The target is an Immunity protein Imm33 domain-containing protein from Eubacteriales.

Target sequence: MNNFGFVLATKMLVDGKRKVRYMYHEETDNPQDSGWRFFCGDEDDEYVNNPDNIAIYDINTILDIDKSILPYLDSATGTAFEREDENSTFIVSPDFNPDGEEG

Starting nanobody, numbered sequentially along the chain: QVQLVQSGGGLVQAGGSLRLSCAASVRDVPAFFMGWYRQAPGKQRELVADIDRNGRTFYADSGKGRFTISRDNAKNTVYLQMNRLKPEDTAVYYCHAQYGVRPFHTAWGQGTQVTVSS

The predicted pose of the binder on its target:
Amino acid sequence: MNNFGFVLATKMLVDGKRKVRYMYHEETDNPQDSGWRFFCGDEDDEYVNNPDNIAIYDINTILDIDKSILPYLDSATGTAFEREDENSTFIVSPDFNPDGEEG
Amino acid sequence: QVQLVQSGGGLVQAGGSLRLSCAASVRDVPAFFMGWYRQAPGKQRELVADIDRNGRTFYADSGKGRFTISRDNAKNTVYLQMNRLKPEDTAVYYCHAQYGVRPFHTAWGQGTQVTVSS
């Protein structure tokens, strides 16, 4: 019996049944939280920064919308993936830097 | 960086109750998650309870049925009501909050000692 933990996604993605165009895996303190976050790519900054537009989902809810994310779900924390459109292959996002780096 | 300020706690006899509070600083952004963790001497820090912005709660088994988490979004404050306290509830209790989305930022409170005497 596998328990992936809950994921976060925008309500725009899930309510609109939109394919994933950006996703990332971050460390969490709550063992029930998988650390995965999903976005459809049409969200502007104001939308994403409003926590009322984000919700907890089961990973299978996201997989039912977009099965193309499945090969990426075993990726380590600290990784992000993006694609130009829903028909493109995901690439590692070069700009994801959750803590910032100092020399 | 969000600053979390805890209040409450102290010494109480077994069977008693305490209410812990934790408020975010005036410069904070709205948190998606707020919650409580605890650490007893010689043990790892463990989840006690967590609550999301919509009121969905997550409880660890150790306090389930005795502890109630709640939040006041207007005050950016989270509360833990602890009833029927036992000596094994003795620990430092830490407030916890997560902000932002890409990525989440985590803040911890300073810790509040709860001591339950028999």

All structures and effects on binding described here are computational predictions, not measurements.

The first mutant changes the binder at three places, F32L, D50P and R56Y, and is predicted to be damaging. In the starting binder, F32 of CDR1 rests against target L8, P51, I54 and I56. In CDR2, D50 hydrogen-bonds to target N30 and R56 lies against target I56. The mutant cannot be placed reliably, so we cannot tell which contacts survive. The starting design remains the incumbent, the best so far.

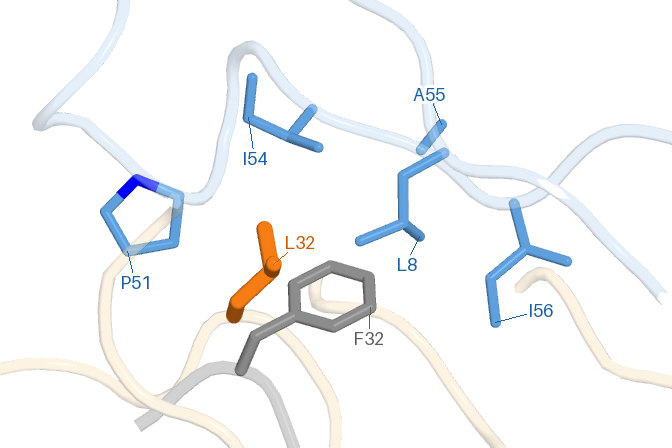
F32L near target L8, P51, I54 and I56, with the old side chain gray, the new one orange and target residues blue. In every panel, a dashed line is a polar contact in that particular model; the text counts only contacts that most of the models share.

Binder D52V, in CDR2, is predicted to be advantageous and becomes the incumbent. The aspartate sat against target I56, whereas valine only grazes it, so the benefit may come from removing a charge beside a hydrophobic side chain. Elsewhere, binder R45 gains a salt bridge to target D29, and binder R102 trades its packing against target Y24 for a hydrogen bond to the backbone of target E43.

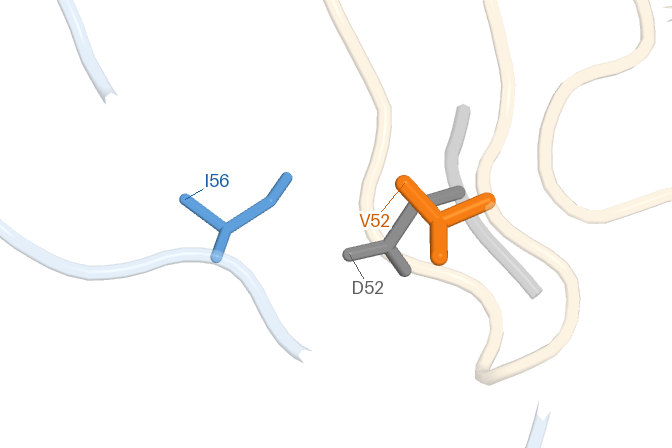
Binder D52V beside target I56.

Together, A31P, R53Y and H105R are predicted to be strongly advantageous. Binder R53 in CDR2 touched target P51 and formed a salt bridge with target D52. Tyrosine gives up the charge pair but lies against both residues, plausibly because its flat ring suits this helical surface. Binder position 31 only brushes target P51 before and after, while position 105 loses its contact with target G100. Binder V29 also comes to rest on target N49. No single mutation can take the credit, and all three are carried forward.

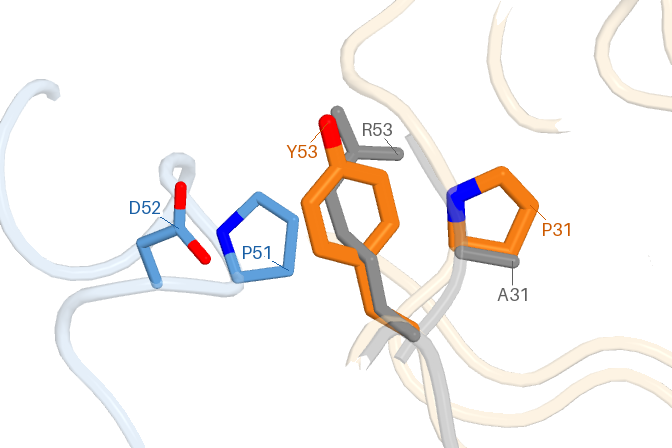
R53Y and A31P with target P51 and D52.

The CDR3 pair Q98L and P103L is predicted to be strongly damaging, and the incumbent stands. Binder P103 nestles against target Y24, F96 and P98, and leucine keeps only Y24 and F96. Position 98 of the binder, previously without a lasting contact, just reaches target L8 and R37. Binder R102 also comes away from target Y22 and F39, suggesting a disturbance that spreads along the loop.

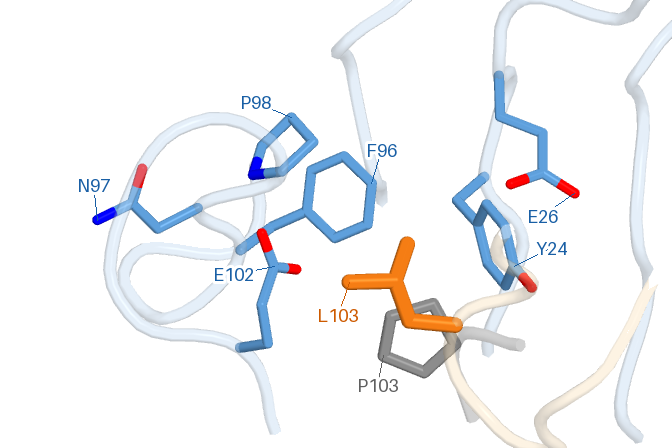
P103L among target Y24, F96, N97 and P98.

For F33M with T57I, the prediction is strongly damaging. Binder F33 in CDR1 sets its ring against target F6 and L8, while methionine makes only glancing contact with target F6 and I56. Binder position 57 has no persistent contact in either form. The lost aromatic packing is the likelier cause, although this pair cannot establish it.

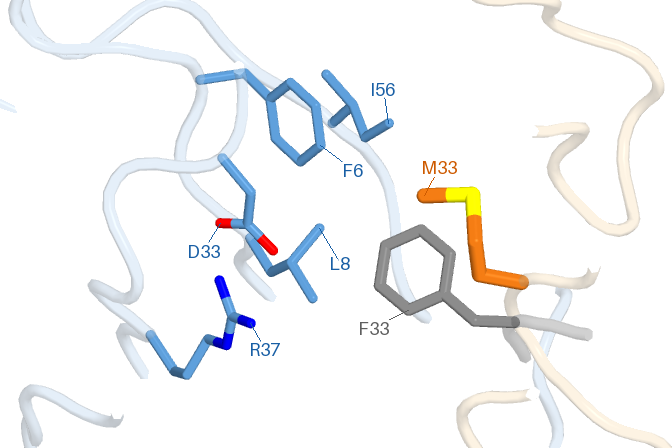
F33M with target F6, L8 and I56.

A mutant combining P31F, F33V and F58P is predicted to be strongly damaging. In the incumbent, P31 skims target P51, F33 meets target F6 and L8, and F58 of CDR2 covers target F6, Q32 and I56. No dependable arrangement emerges for the mutant. It removes both rings beside target F6, and proline, which lacks a backbone NH, could also distort the binder around position 58.

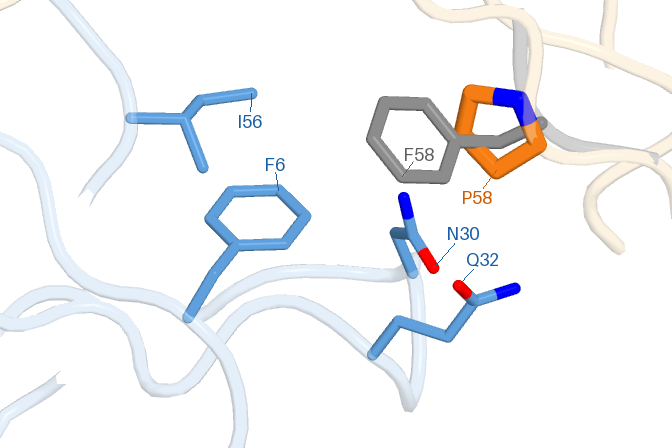
F58P laid onto the earlier design's pose, near target F6, N30, Q32 and I56.

On its own, P103L is predicted to be damaging. Here leucine holds none of the proline's contacts with target Y24, F96 and P98. Its neighbour, binder F104, loses contact with target L8 and a backbone hydrogen bond to target Y24, although binder R102 gains such a bond. Proline probably supplies both a compact contact surface and a backbone constraint that shapes CDR3.

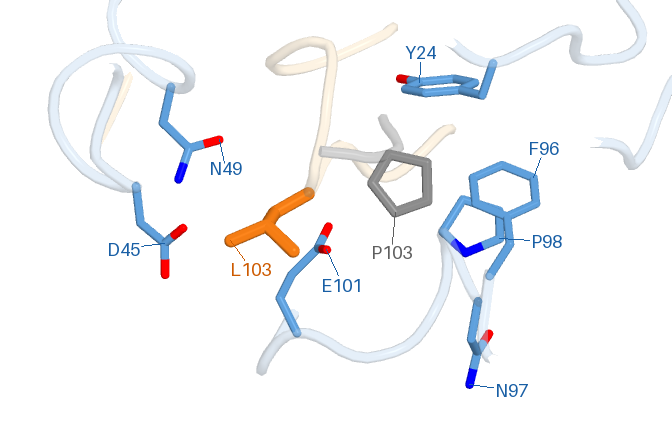
P103L with target Y24, F96 and P98.

The combination of F33L, R102F and R105I is predicted to be strongly damaging. Binder R102 in CDR3 shows the two sides of arginine: it lies along target Y22, F39 and V48, and its charged tip pairs with target E43 and D45. Phenylalanine cannot make those salt bridges. The mutant also loses the F33 ring, whereas R105 had no lasting contact to lose. Its position on the target is uncertain, so this reasoning rests on the old contacts alone.

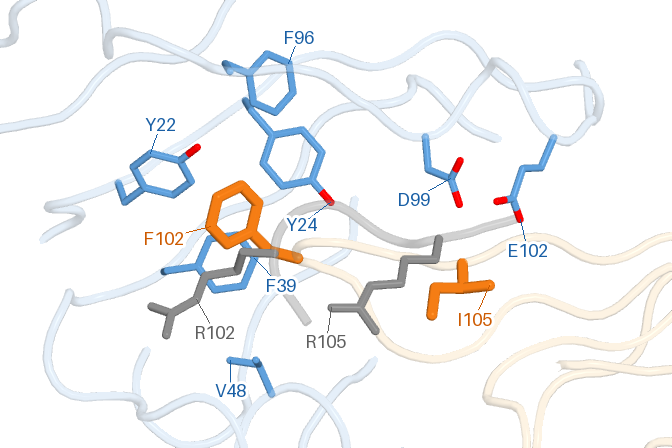
R102F and R105I with target Y22, Y24, F39, V48 and F96.

Pairing R56I with P103G is predicted to be damaging. Binder position 56 lets go of target I56, and glycine at 103 retains none of the proline's contacts. As with P103L alone, binder F104 loses target L8 and its hydrogen bond to target Y24, though it now reaches target P98. A more flexible CDR3 is a reasonable explanation, but the two mutations are not separated.

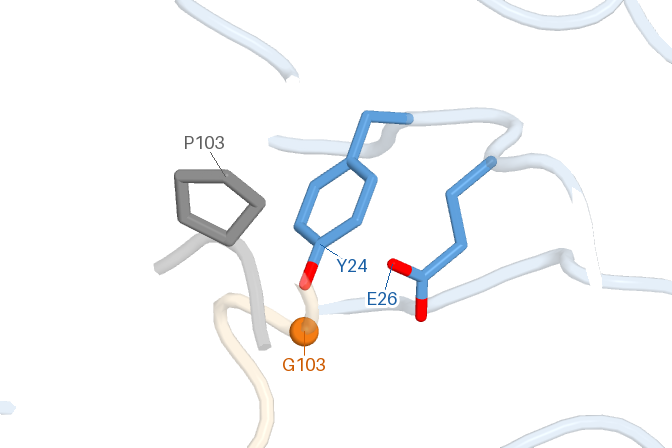
P103G near target Y24 and E26, with the old binder laid onto the new pose.

V52Q with R102V is predicted to be strongly damaging. Glutamine puts a polar group where binder V52 lightly touched target I56, and valine at 102 has neither the reach nor the charge to pair with target E43 and D45. Either could matter, but the modelled complex is too uncertain to show new contacts.

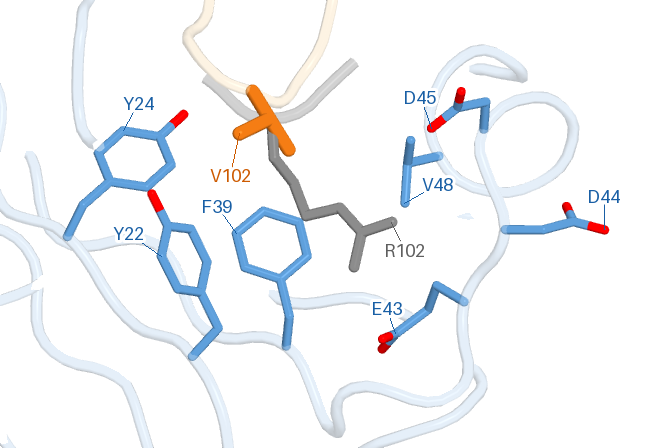
R102V among target Y22, F39, E43, D45 and V48.

When P30A, R56F and Y59E are combined, the effect is predicted to be damaging. Alanine at binder position 30 preserves the CDR1 contact with target P51. The losses are in CDR2, where phenylalanine fails to keep the arginine's contact with target I56 and glutamate drops the tyrosine's faint contact with target Q32. Neither hydrophobic replacement for R56, isoleucine or phenylalanine, has stayed against its hydrophobic partner.

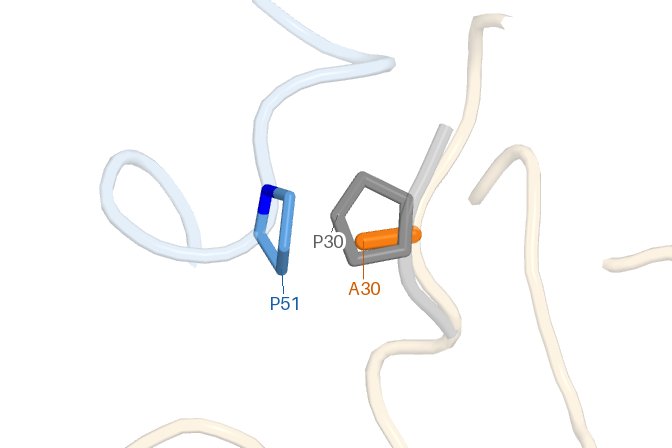
P30A beside target P51.

The single CDR1 mutation D28T is predicted to be damaging. Neither aspartate nor threonine touches the target consistently, so the contacts do not explain this result.

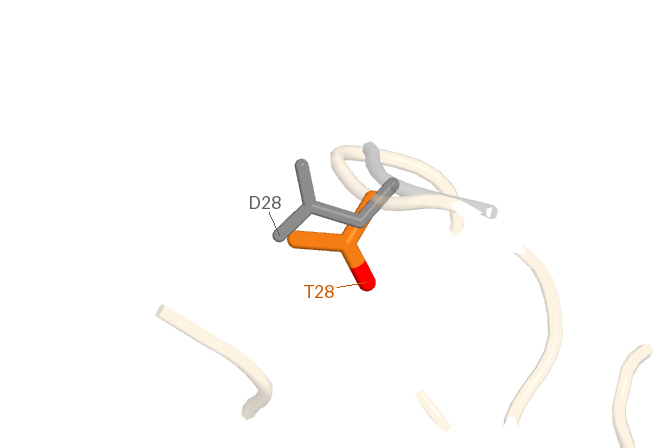
D28T, with no target residue close enough to be drawn.

Introducing V52I, R102P and P103N is predicted to be strongly damaging. Isoleucine meets target I56 more fully than valine did. However, proline at binder position 102 forfeits the salt bridges and only skims target Y24 and V48, while asparagine at 103 merely brushes target N97. The CDR3 losses appear to outweigh any gain in CDR2.

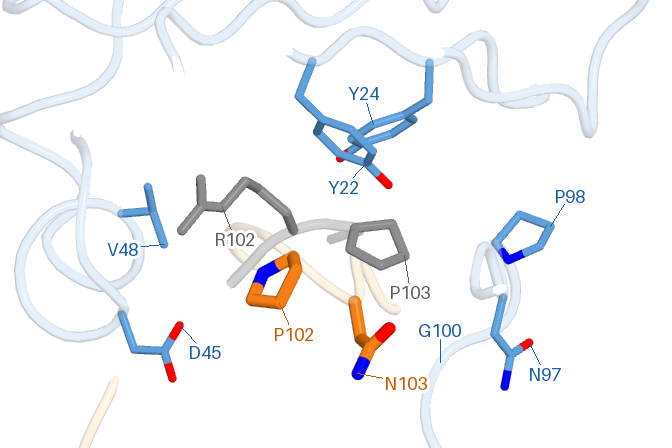
R102P and P103N with target Y24, D45, V48 and N97.

In CDR1, V29E and P30V are together predicted to be advantageous. Binder position 29 stays against target N49, and position 30 against target P51. What is new is a hydrogen bond between the backbones of binder V30 and target N49. Replacing proline frees a backbone NH and relaxes the local geometry, which may permit this bond, though the glutamate's share is unknown. Both mutations join the incumbent.

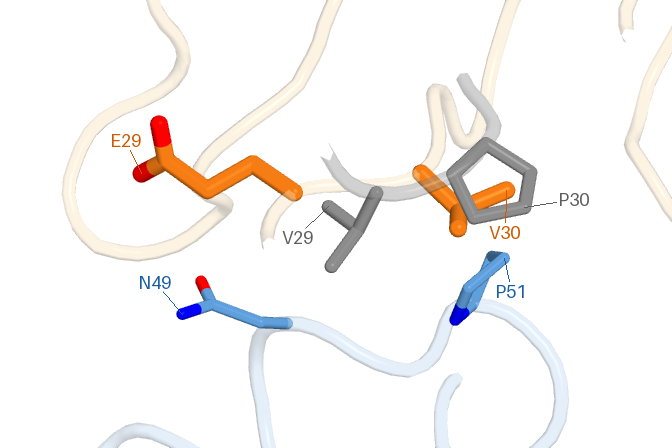
P30V and V29E with target N49 and P51.

Against this incumbent, E29V, V101Y and P103L are predicted to be strongly damaging. Binder V101 in CDR3 tucks against target F39 and I54 and makes a backbone hydrogen bond to target Y24. Tyrosine lies instead on target D45, V48 and N49, and binder R102 loses target F39 and V48. Meanwhile, leucine at 103 misses target P98, and valine at 29 only grazes target N49.

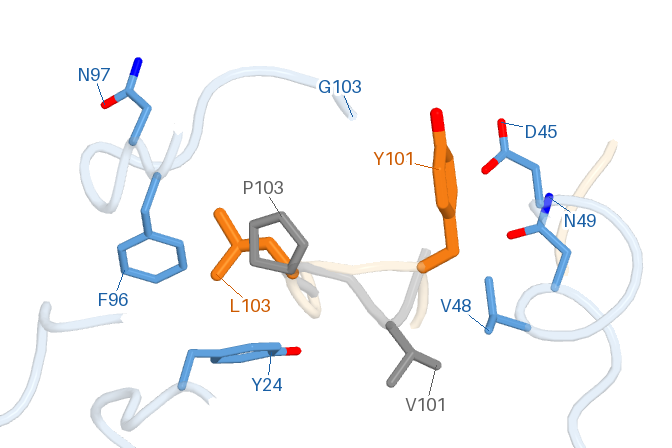
V101Y and P103L with target Y24, D45, V48, N49 and F96.

V101Y alone is predicted to be strongly damaging. Tyrosine contacts only target V48, abandoning the valine's partners and hydrogen bond, and binder R102 loses its salt bridge to target D45. This mutation is therefore sufficient for a large penalty, probably because the ring is too big for the space beside target F39 and I54.

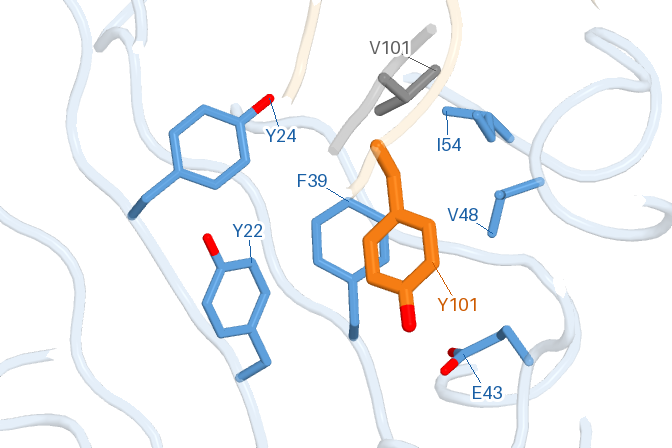
V101Y among target Y24, F39, V48 and I54.

The double mutant F33M and P103L is predicted to be strongly damaging. Methionine still meets target F6, and leucine keeps target Y24 and F96 but not P98. Farther away, binder E29, R56 and R102 lose target N49, I56 and F39, respectively. New hydrogen bonds from binder Y37 and D50 to target N30 apparently do not compensate.

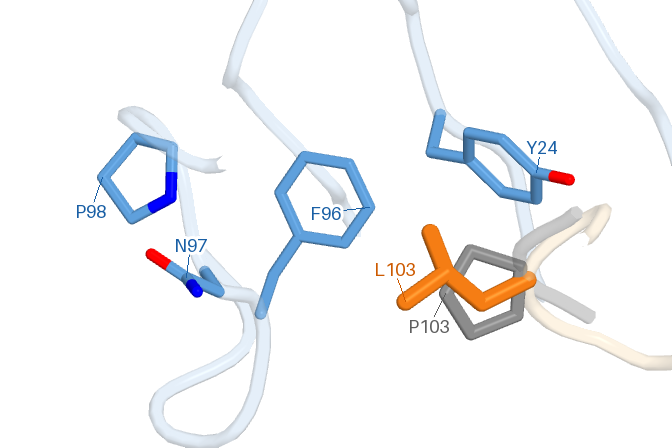
P103L near target Y24, F96, N97 and P98.

G100F with P103L is predicted to be strongly damaging. Binder G100 hardly reached target N49, whereas phenylalanine settles against target L8, R37, F39 and I54. Yet binder V101 loses target F39 and its hydrogen bond to target Y24, and leucine at 103 exchanges target Y24 and P98 for target E102. The new ring may be displacing its neighbour: added contacts can come at the cost of existing ones.

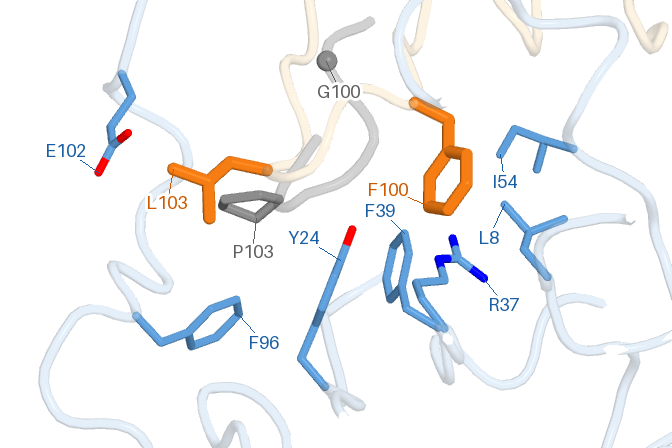
G100F and P103L with target L8, Y24, R37, F39, I54 and F96.

By itself, F33M is predicted to be strongly damaging. The ring's firm contact with target F6 becomes a light touch on target F6 and I56. Despite some new contacts elsewhere, binder E29 leaves target N49 and binder V101 loses its hydrogen bond to target Y24. Methionine is also hydrophobic, so the flat, rigid shape of phenylalanine seems to be what matters.

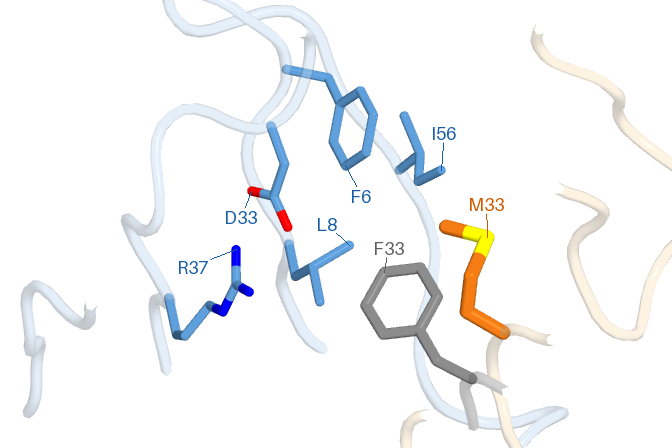
F33M near target F6, L8 and I56.

The best design overall carries V29E, P30V, A31P, D52V, R53Y and H105R, a set predicted to be strongly advantageous relative to the start.

Final sequence: QVQLVQSGGGLVQAGGSLRLSCAASVRDEVPFFMGWYRQAPGKQRELVADIVYNGRTFYADSGKGRFTISRDNAKNTVYLQMNRLKPEDTAVYYCHAQYGVRPFRTAWGQGTQVTVSS

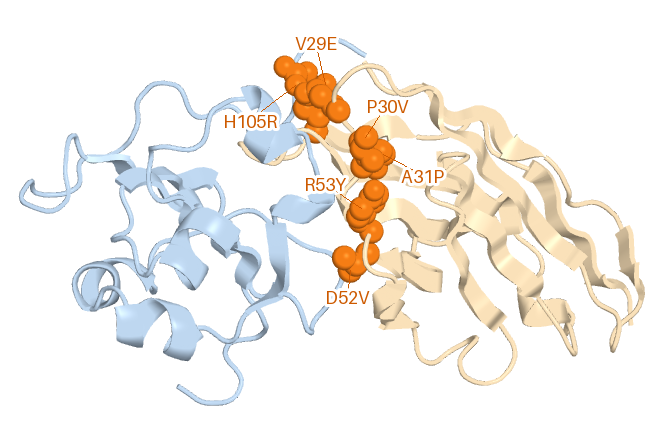
The whole final complex, with the target pale blue, the binder pale orange and side chains that differ from the start as orange spheres.

Against this target, the predictions favor keeping binder positions 101 to 104 of CDR3 intact. That means a compact valine at 101 against target F39 and I54, and an arginine at 102 that runs along target Y22, F39 and V48 to the acidic E43 and D45. Proline at 103 meets target Y24, F96 and P98, and phenylalanine at 104 meets target L8 and E26. The loop's backbone hydrogen-bonds to target Y24.

Outside CDR3, they favor an aromatic ring at binder position 33 against target F6, and a small nonpolar residue over aspartate at 52. Evidence from combined mutations also supports keeping binder F32, R56 and F58 around target F6, L8, I54 and I56. It likewise supports tyrosine at 53 over target P51 and D52, and a residue at 30 whose backbone can bond to target N49.

The changes to avoid are a bulky ring at binder position 101 and perhaps 100, replacement of F33, R102 or P103, and D28T, whose predicted cost has no visible cause at the interface.